Researcher: A tyrosine in a helix near the end of the chain stands out at this site on barrier-to-autointegration factor B-like, from Haliotis. Our binder is a nanobody, numbered sequentially like the target.

Target: MAGQREPNDPTTSQKHENFGTNSMKGKLVTALPGIGDTYGANLKKNGYEMASQVLGQFLVLKTNEEDFALWLYKTAKVDEHNAKKCYKALKEWYDRFG

Starting nanobody: QVQLVESGGGLVQAGGSLRLSCAASGSISSIDVMGWYRQAPGKQRELVAAILRDGTTQYADSVKGRFTISRDNAKNTVYLQMNSLKPGDTAVYYCNLIRVRRGSLDDYWGQGTQVTVSS

Modeller: That is the target's Y94, which the binder's CDR3 meets along with L59 and K62. CDR2 lies along the target helix bearing S52, Q53, G56 and Q57. Every structure and every effect on binding here is a computational prediction, with nothing measured.

Researcher: The binder's R101, in CDR3, only grazes the target's Y94 and G98. Following R101F, how does binding compare with the starting design?

Modeller: It is predicted to be comparable, so R101 stays. The candidate has no reliable pose, so there is no telling what the aromatic ring touches.

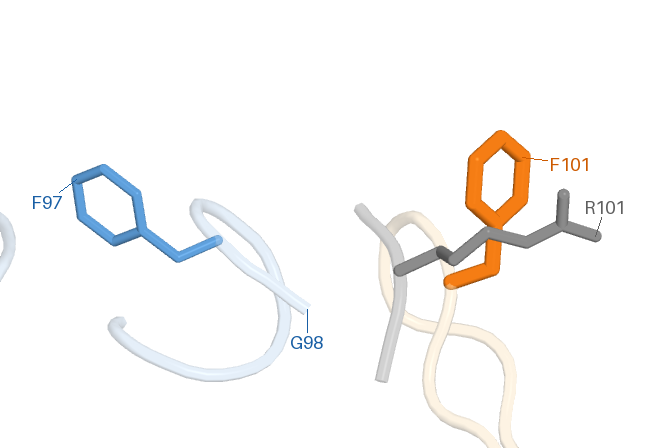
R101F near the target's F97 and G98, with the old side chain gray, the new one orange and target residues blue. Dashes in these pictures mark polar contacts in a single prediction; some don't hold up in repeat predictions, and the text doesn't count them.

Researcher: T56, in the binder's CDR2, rests against the target's Q53. How is binding affected by T56Y?

Modeller: Positively, in the prediction, and this becomes the running best. The tyrosine keeps Q53 and reaches the target's M50, plausibly covering more nonpolar surface. The binder's G103 also gains a backbone hydrogen bond with Y94.

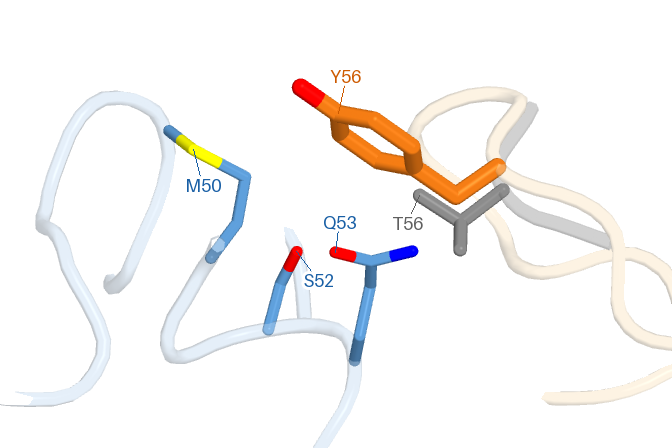
T56Y with the target's M50, S52 and Q53.

Researcher: The binder's Q58, also in CDR2, lies against the target's Y48 and Q57 and hydrogen-bonds to Q57 and the Q53 backbone. How does Q58I look?

Modeller: Promising: predicted binding improves, and the mutation is kept. Isoleucine gives up those bonds and sits against Y48 and G56, while the binder's T57 backbone now bonds to Q53. Glycine has no side chain, so a nonpolar group can probably nestle close to the helix there.

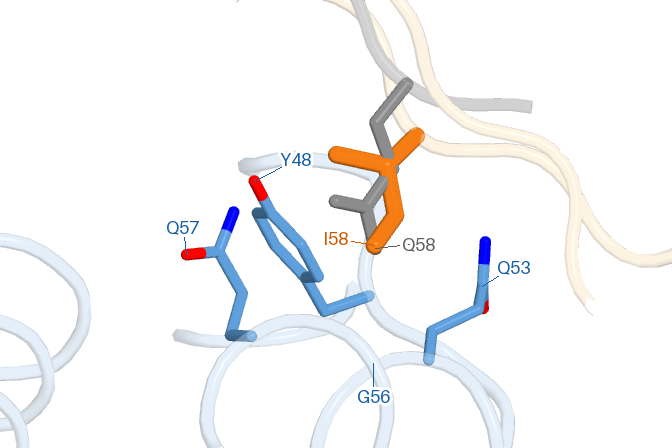
Q58I with the target's Y48, Q53, G56 and Q57.

Researcher: The binder's D32, in CDR1, brushes the target's L59, and its Y56 covers M50 and Q53. Do D32N and Y56S together tighten or loosen the complex?

Modeller: They tighten the modelled complex, and both carry forward. S56 trades the ring's packing for a hydrogen bond to the target's S52, while N32 only skims L59 and W93. The binder's G103 bonds further to Y94. Polar pairing may suit position 56, but the credit can't be divided.

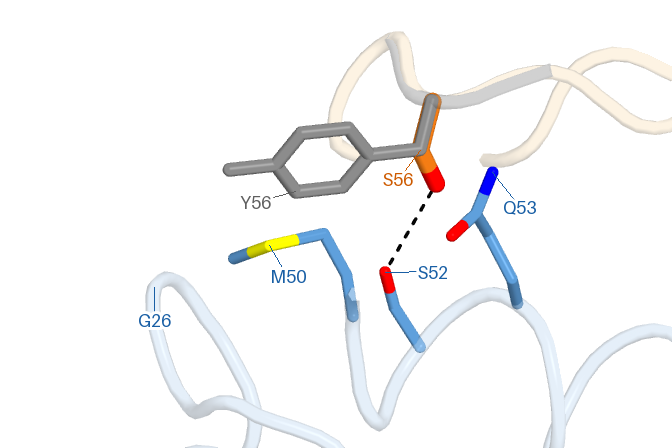
Y56S with the target's G26, M50, S52 and Q53.

Researcher: The binder's S56 bonds to S52, its T57 backbone bonds to Q53, and its S104, in CDR3, hardly meets Y94. Is a candidate with S56N, T57P and S104I an improvement over the running best?

Modeller: Yes, a predicted improvement, and all are kept. N56 holds the S52 bond and also packs against the target's M50 and Q53. P57 retains the backbone bond and may stiffen the loop, while I104 remains peripheral. Any of them could be responsible.

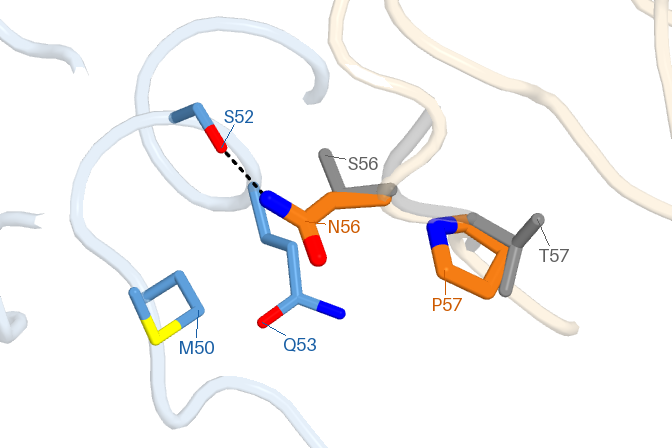
S56N and T57P with the target's M50, S52 and Q53.

Researcher: V100, in the binder's CDR3, sits against the target's L59 and Y94. Following V100I, how does binding compare with the running best?

Modeller: It is expected to be comparable, so valine stays. Isoleucine extends to the target's G98, where the binder's R102 gains a backbone hydrogen bond. The extra carbon fits, but valine apparently already covers the useful surface.

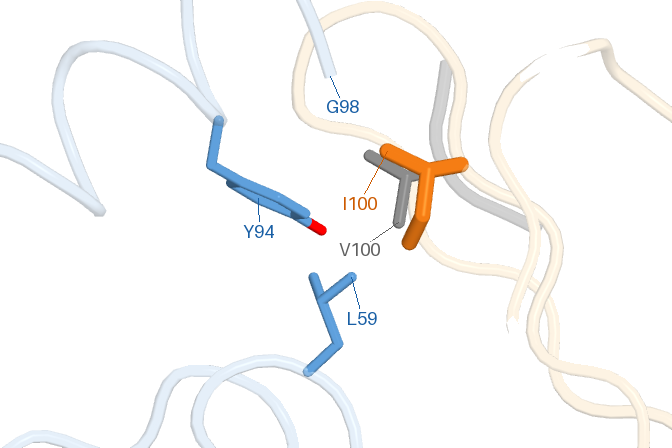
V100I with the target's L59, Y94 and G98.

Researcher: The binder's N32 now has no consistent contact with the target. How is binding affected by N32E?

Modeller: It isn't, really, in the model, and N32 remains. Glutamate reaches the target's L59 and W93, and the binder's I98 picks up L59. Placing a charge beside nonpolar side chains may cancel what the added contact earns.

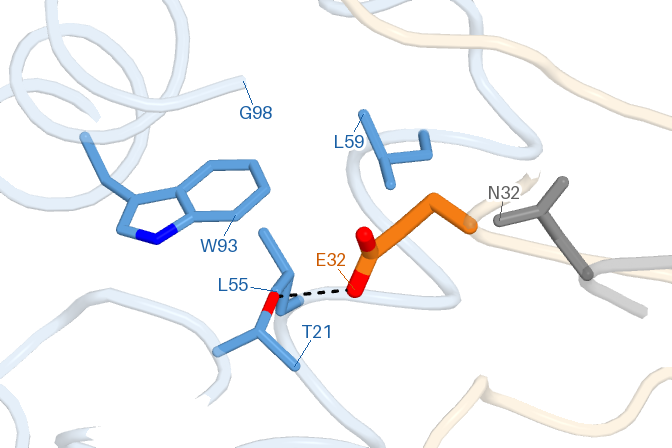
N32E with the target's T21, L55, L59, W93 and G98.

Researcher: The binder's Y59, in CDR2, grazes the target's Y48. Its L105, in CDR3, packs against K62 and Y94 and bonds to Y94 through its backbone. How does Y59R with L105I look?

Modeller: Poor; predicted binding deteriorates, and both are dropped. R59 finds no stable partner, while I105 keeps leucine's contacts. Elsewhere, the binder's I58 loses Q53 and its G103 loses the bond to Y94's backbone. Branching closer to the main chain might nudge CDR3, though Y59R could equally be the cause.

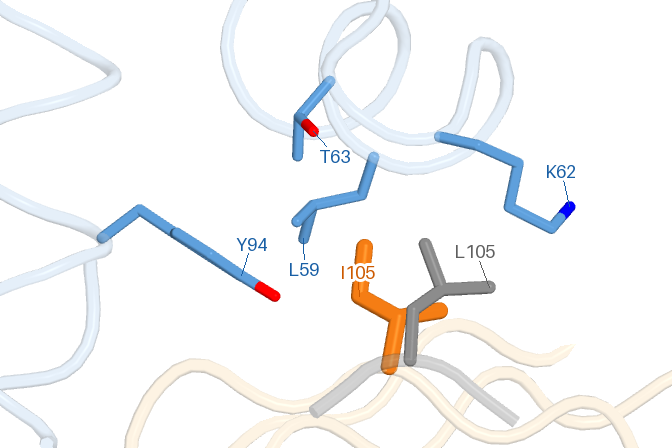
L105I with the target's L59, K62, T63 and Y94.

Researcher: The binder's L52, in CDR2, lies on the target's G56. In CDR3, I98 lies on V60, and R102 skims Y94, D95, R96 and G98. Do L52T, I98V and R102K tighten or loosen the complex?

Modeller: They loosen the modelled complex greatly, and none is kept. T52 only brushes the target's S52 and G56, V98 shifts from V60 to K62, and K102 just grazes G98. Shortening the nonpolar side chains probably leaves gaps, but no mutation is isolated.

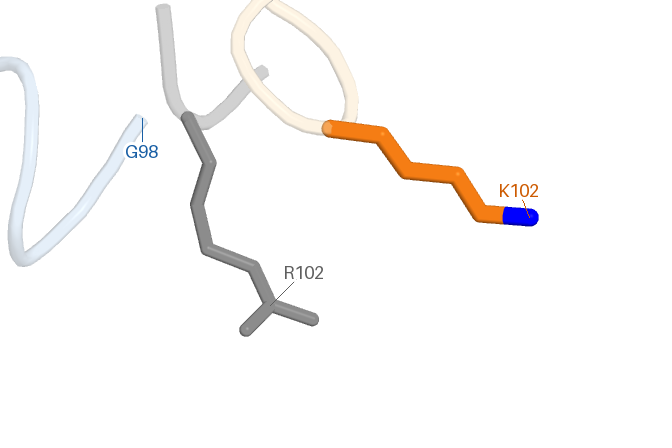
R102K near the target's G98, with the old binder laid onto the new pose.

Researcher: The binder's V100 still meets L59 and Y94, and its L105 meets K62 and Y94. Is V100I with L105V an improvement over the running best?

Modeller: No, it's predicted to be a large step backward, so neither stays. I100 again reaches the target's G98, but V105 keeps only K62, losing both packing and bonding to Y94. In CDR2, D54 and the N56 side chain lose their bonds to S52, though N56's backbone gains one, and I58 leaves G56. Since V100I alone is neutral, the shorter residue at 105 is the likelier cause.

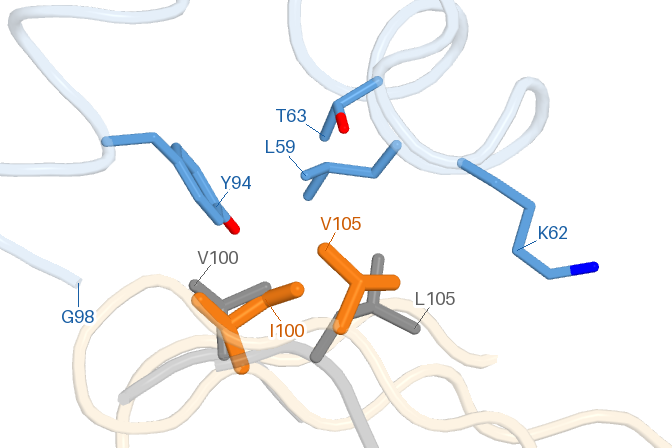
V100I and L105V with the target's L59, K62, T63, Y94 and G98.

Researcher: The binder's N32 has no regular partner, I58 touches the target's Y48, Q53, G56 and Q57, and L105 spans K62 and Y94. Following N32D, I58N and L105V, how does binding compare?

Modeller: It is predicted to be far worse, and the running best stands. D32 packs against Y94 and bonds to it, but V105 again loses that tyrosine, and N58 scarcely reaches Y48, Q53 and Q57. The binder's D54 also loses S52, and its N56 leaves M50 and Q53. Lost nonpolar packing in both loops plausibly outweighs the new bond.

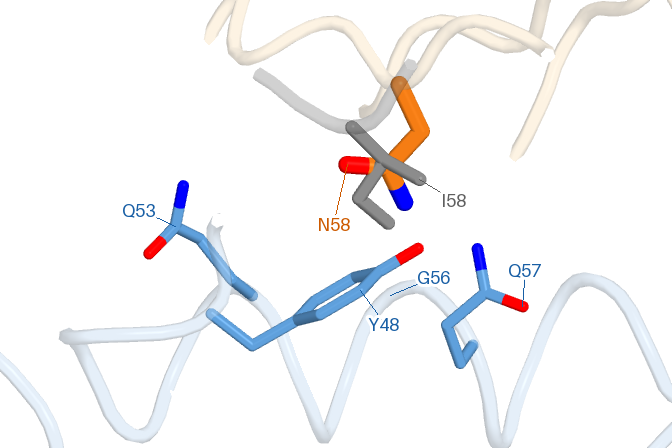
I58N with the target's Y48, Q53, G56 and Q57.

Researcher: The binder's D54, in CDR2, hydrogen-bonds to the target's S52, and its D107, in CDR3, forms a salt bridge with K62. How is binding affected by D54R with D107I?

Modeller: Very negatively, by prediction, and both aspartates stay. No dependable pose emerges, so I can only reason from chemistry. Isoleucine cannot pair with lysine's charge, and arginine replaces a short hydrogen-bond acceptor with a long, positive donor. Either could be costly.

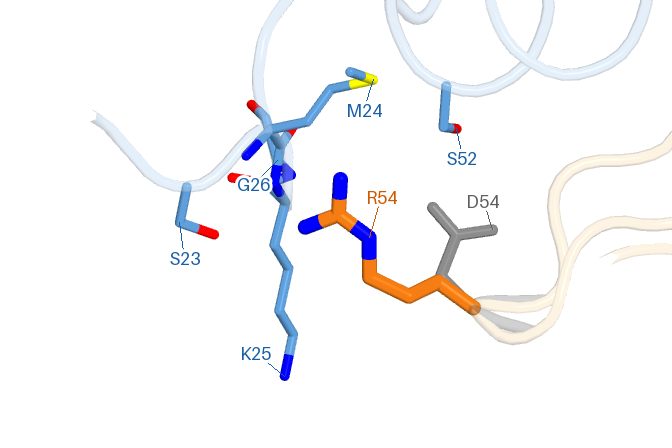
D54R with the target's S23, M24, K25, G26 and S52, the variant laid onto the earlier design's pose.

Researcher: The binder's N56 packs against the target's M50 and Q53 and bonds to S52. How does N56T look?

Modeller: Very poor; computed binding deteriorates sharply, and N56 stays. Threonine keeps S52 and Q53 but misses M50, and the binder's D54 loses its bond to S52. Serine also lacks M50 yet appears in an improved candidate, so reach may not be everything. Threonine's branched shape may fit badly, which would also agree with tyrosine outperforming it.

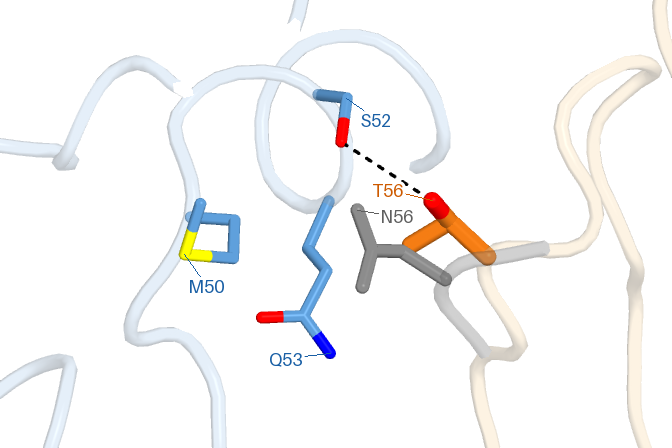
N56T with the target's M50, S52 and Q53.

Researcher: The binder's N32 lacks a steady contact, I98 rests on the target's V60, and G103 bonds to Y94 through its backbone. Do N32D, I98V and G103A tighten or loosen the complex?

Modeller: They loosen it greatly in the model, and all are discarded. D32 only brushes the target's L59, and V98 has no lasting contact. A103 preserves the bonding and adds packing against Y94 and D95. Losing V60 is a plausible cause, though alanine could also strain a turn that suits glycine.

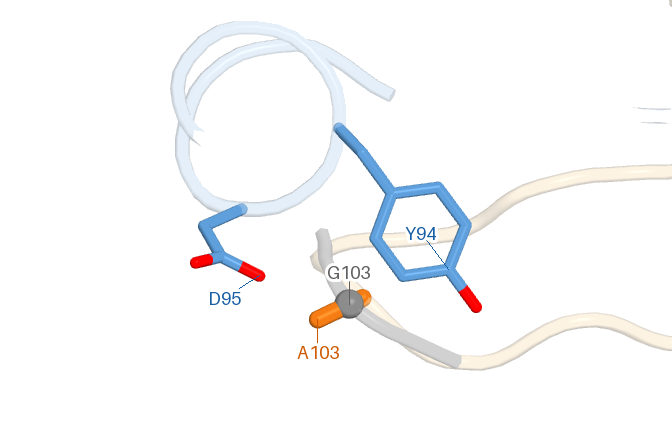
G103A with the target's Y94 and D95.

Researcher: The binder's D54 bonds to S52, its P57 backbone to Q53, and its G103 backbone to Y94. Is a candidate with D54S, P57N and G103H an improvement over the running best?

Modeller: No, it's a large predicted step backward, and none carries forward. The pose is too uncertain to read contacts from. Removing a charge, freeing the proline's backbone or crowding the glycine's position could each contribute.

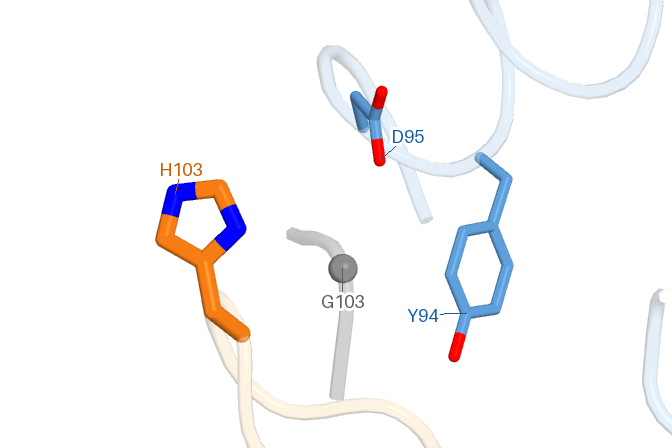
G103H with the target's Y94 and D95, the variant laid onto the earlier design's pose.

Researcher: The binder's I58 sits among the target's Y48, Q53, G56 and Q57. Following I58V, how does binding compare with the running best?

Modeller: It is predicted to be worse, so isoleucine stays. Valine holds Y48 and Q53 but loses G56 and Q57. Being nonpolar seems insufficient here; the side chain also needs the length to fill the space.

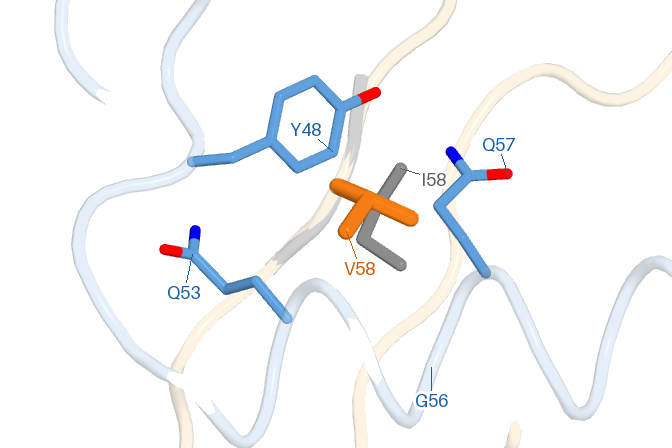
I58V with the target's Y48, Q53, G56 and Q57.

Researcher: The binder's I98 rests against the target's V60. How is binding affected by I98Y?

Modeller: Very negatively, in the prediction, and I98 remains. Tyrosine keeps V60 and adds K62, but the binder's G103 loses its bond to Y94's backbone. The ring may be bulky enough to displace CDR3. With valine also losing V60 in its candidates, this spot appears to prefer isoleucine's intermediate size.

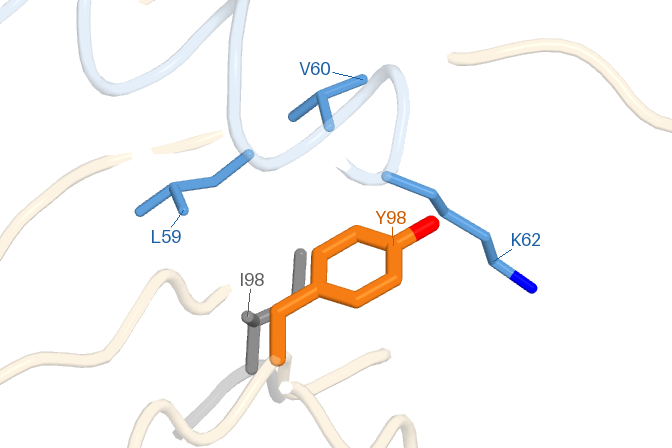
I98Y with the target's L59, V60 and K62.

Researcher: Which design comes out best overall?

Modeller: The one carrying D32N, T56N, T57P, Q58I and S104I. It is predicted to bind far better than the start, with a confidently modelled interface.

Final nanobody: QVQLVESGGGLVQAGGSLRLSCAASGSISSINVMGWYRQAPGKQRELVAAILRDGNPIYADSVKGRFTISRDNAKNTVYLQMNSLKPGDTAVYYCNLIRVRRGILDDYWGQGTQVTVSS

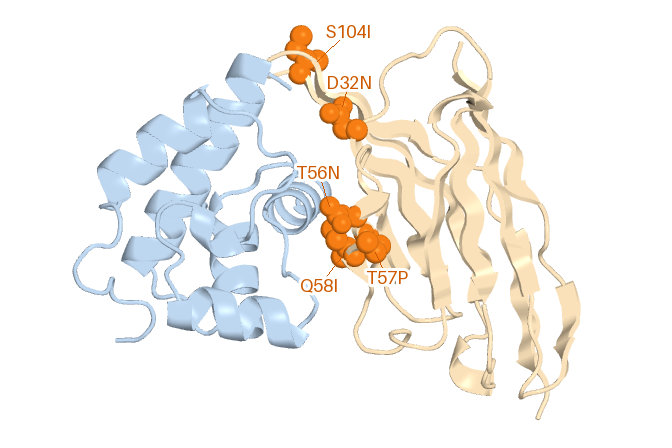
The whole final complex, with the target pale blue, the binder pale orange and side chains that differ from the start as orange spheres.

Researcher: What does this target want from a binder?

Modeller: In CDR2, the predictions favor isoleucine at 58, filling the space by the target's Y48, Q53, G56 and Q57, and asparagine at 56, bonding to S52 while touching M50 and Q53. The best design supports these with L52 on the target's G56, D54 bonded to S52 and the P57 backbone bonded to Q53.

In CDR3, they favor aliphatic side chains of the appropriate size: isoleucine at 98 against V60, valine or isoleucine at 100 against L59 and Y94, and leucine at 105 against K62 and Y94. The binder's G103 and L105 hold Y94 through backbone bonds, and its D107 pairs with K62. Beyond those loops, the binder's V33 covers L59 and its framework K64 bonds to the backbone of the target's N46.

The predictions argue against threonine at 56, valine at 58, tyrosine at 98 and probably valine at 105. Candidates replacing the binder's L52, D54, P57, G103 or D107 also fare badly, although always with other mutations present. Extra contacts alone, as at 32 and 100, bring no predicted gain.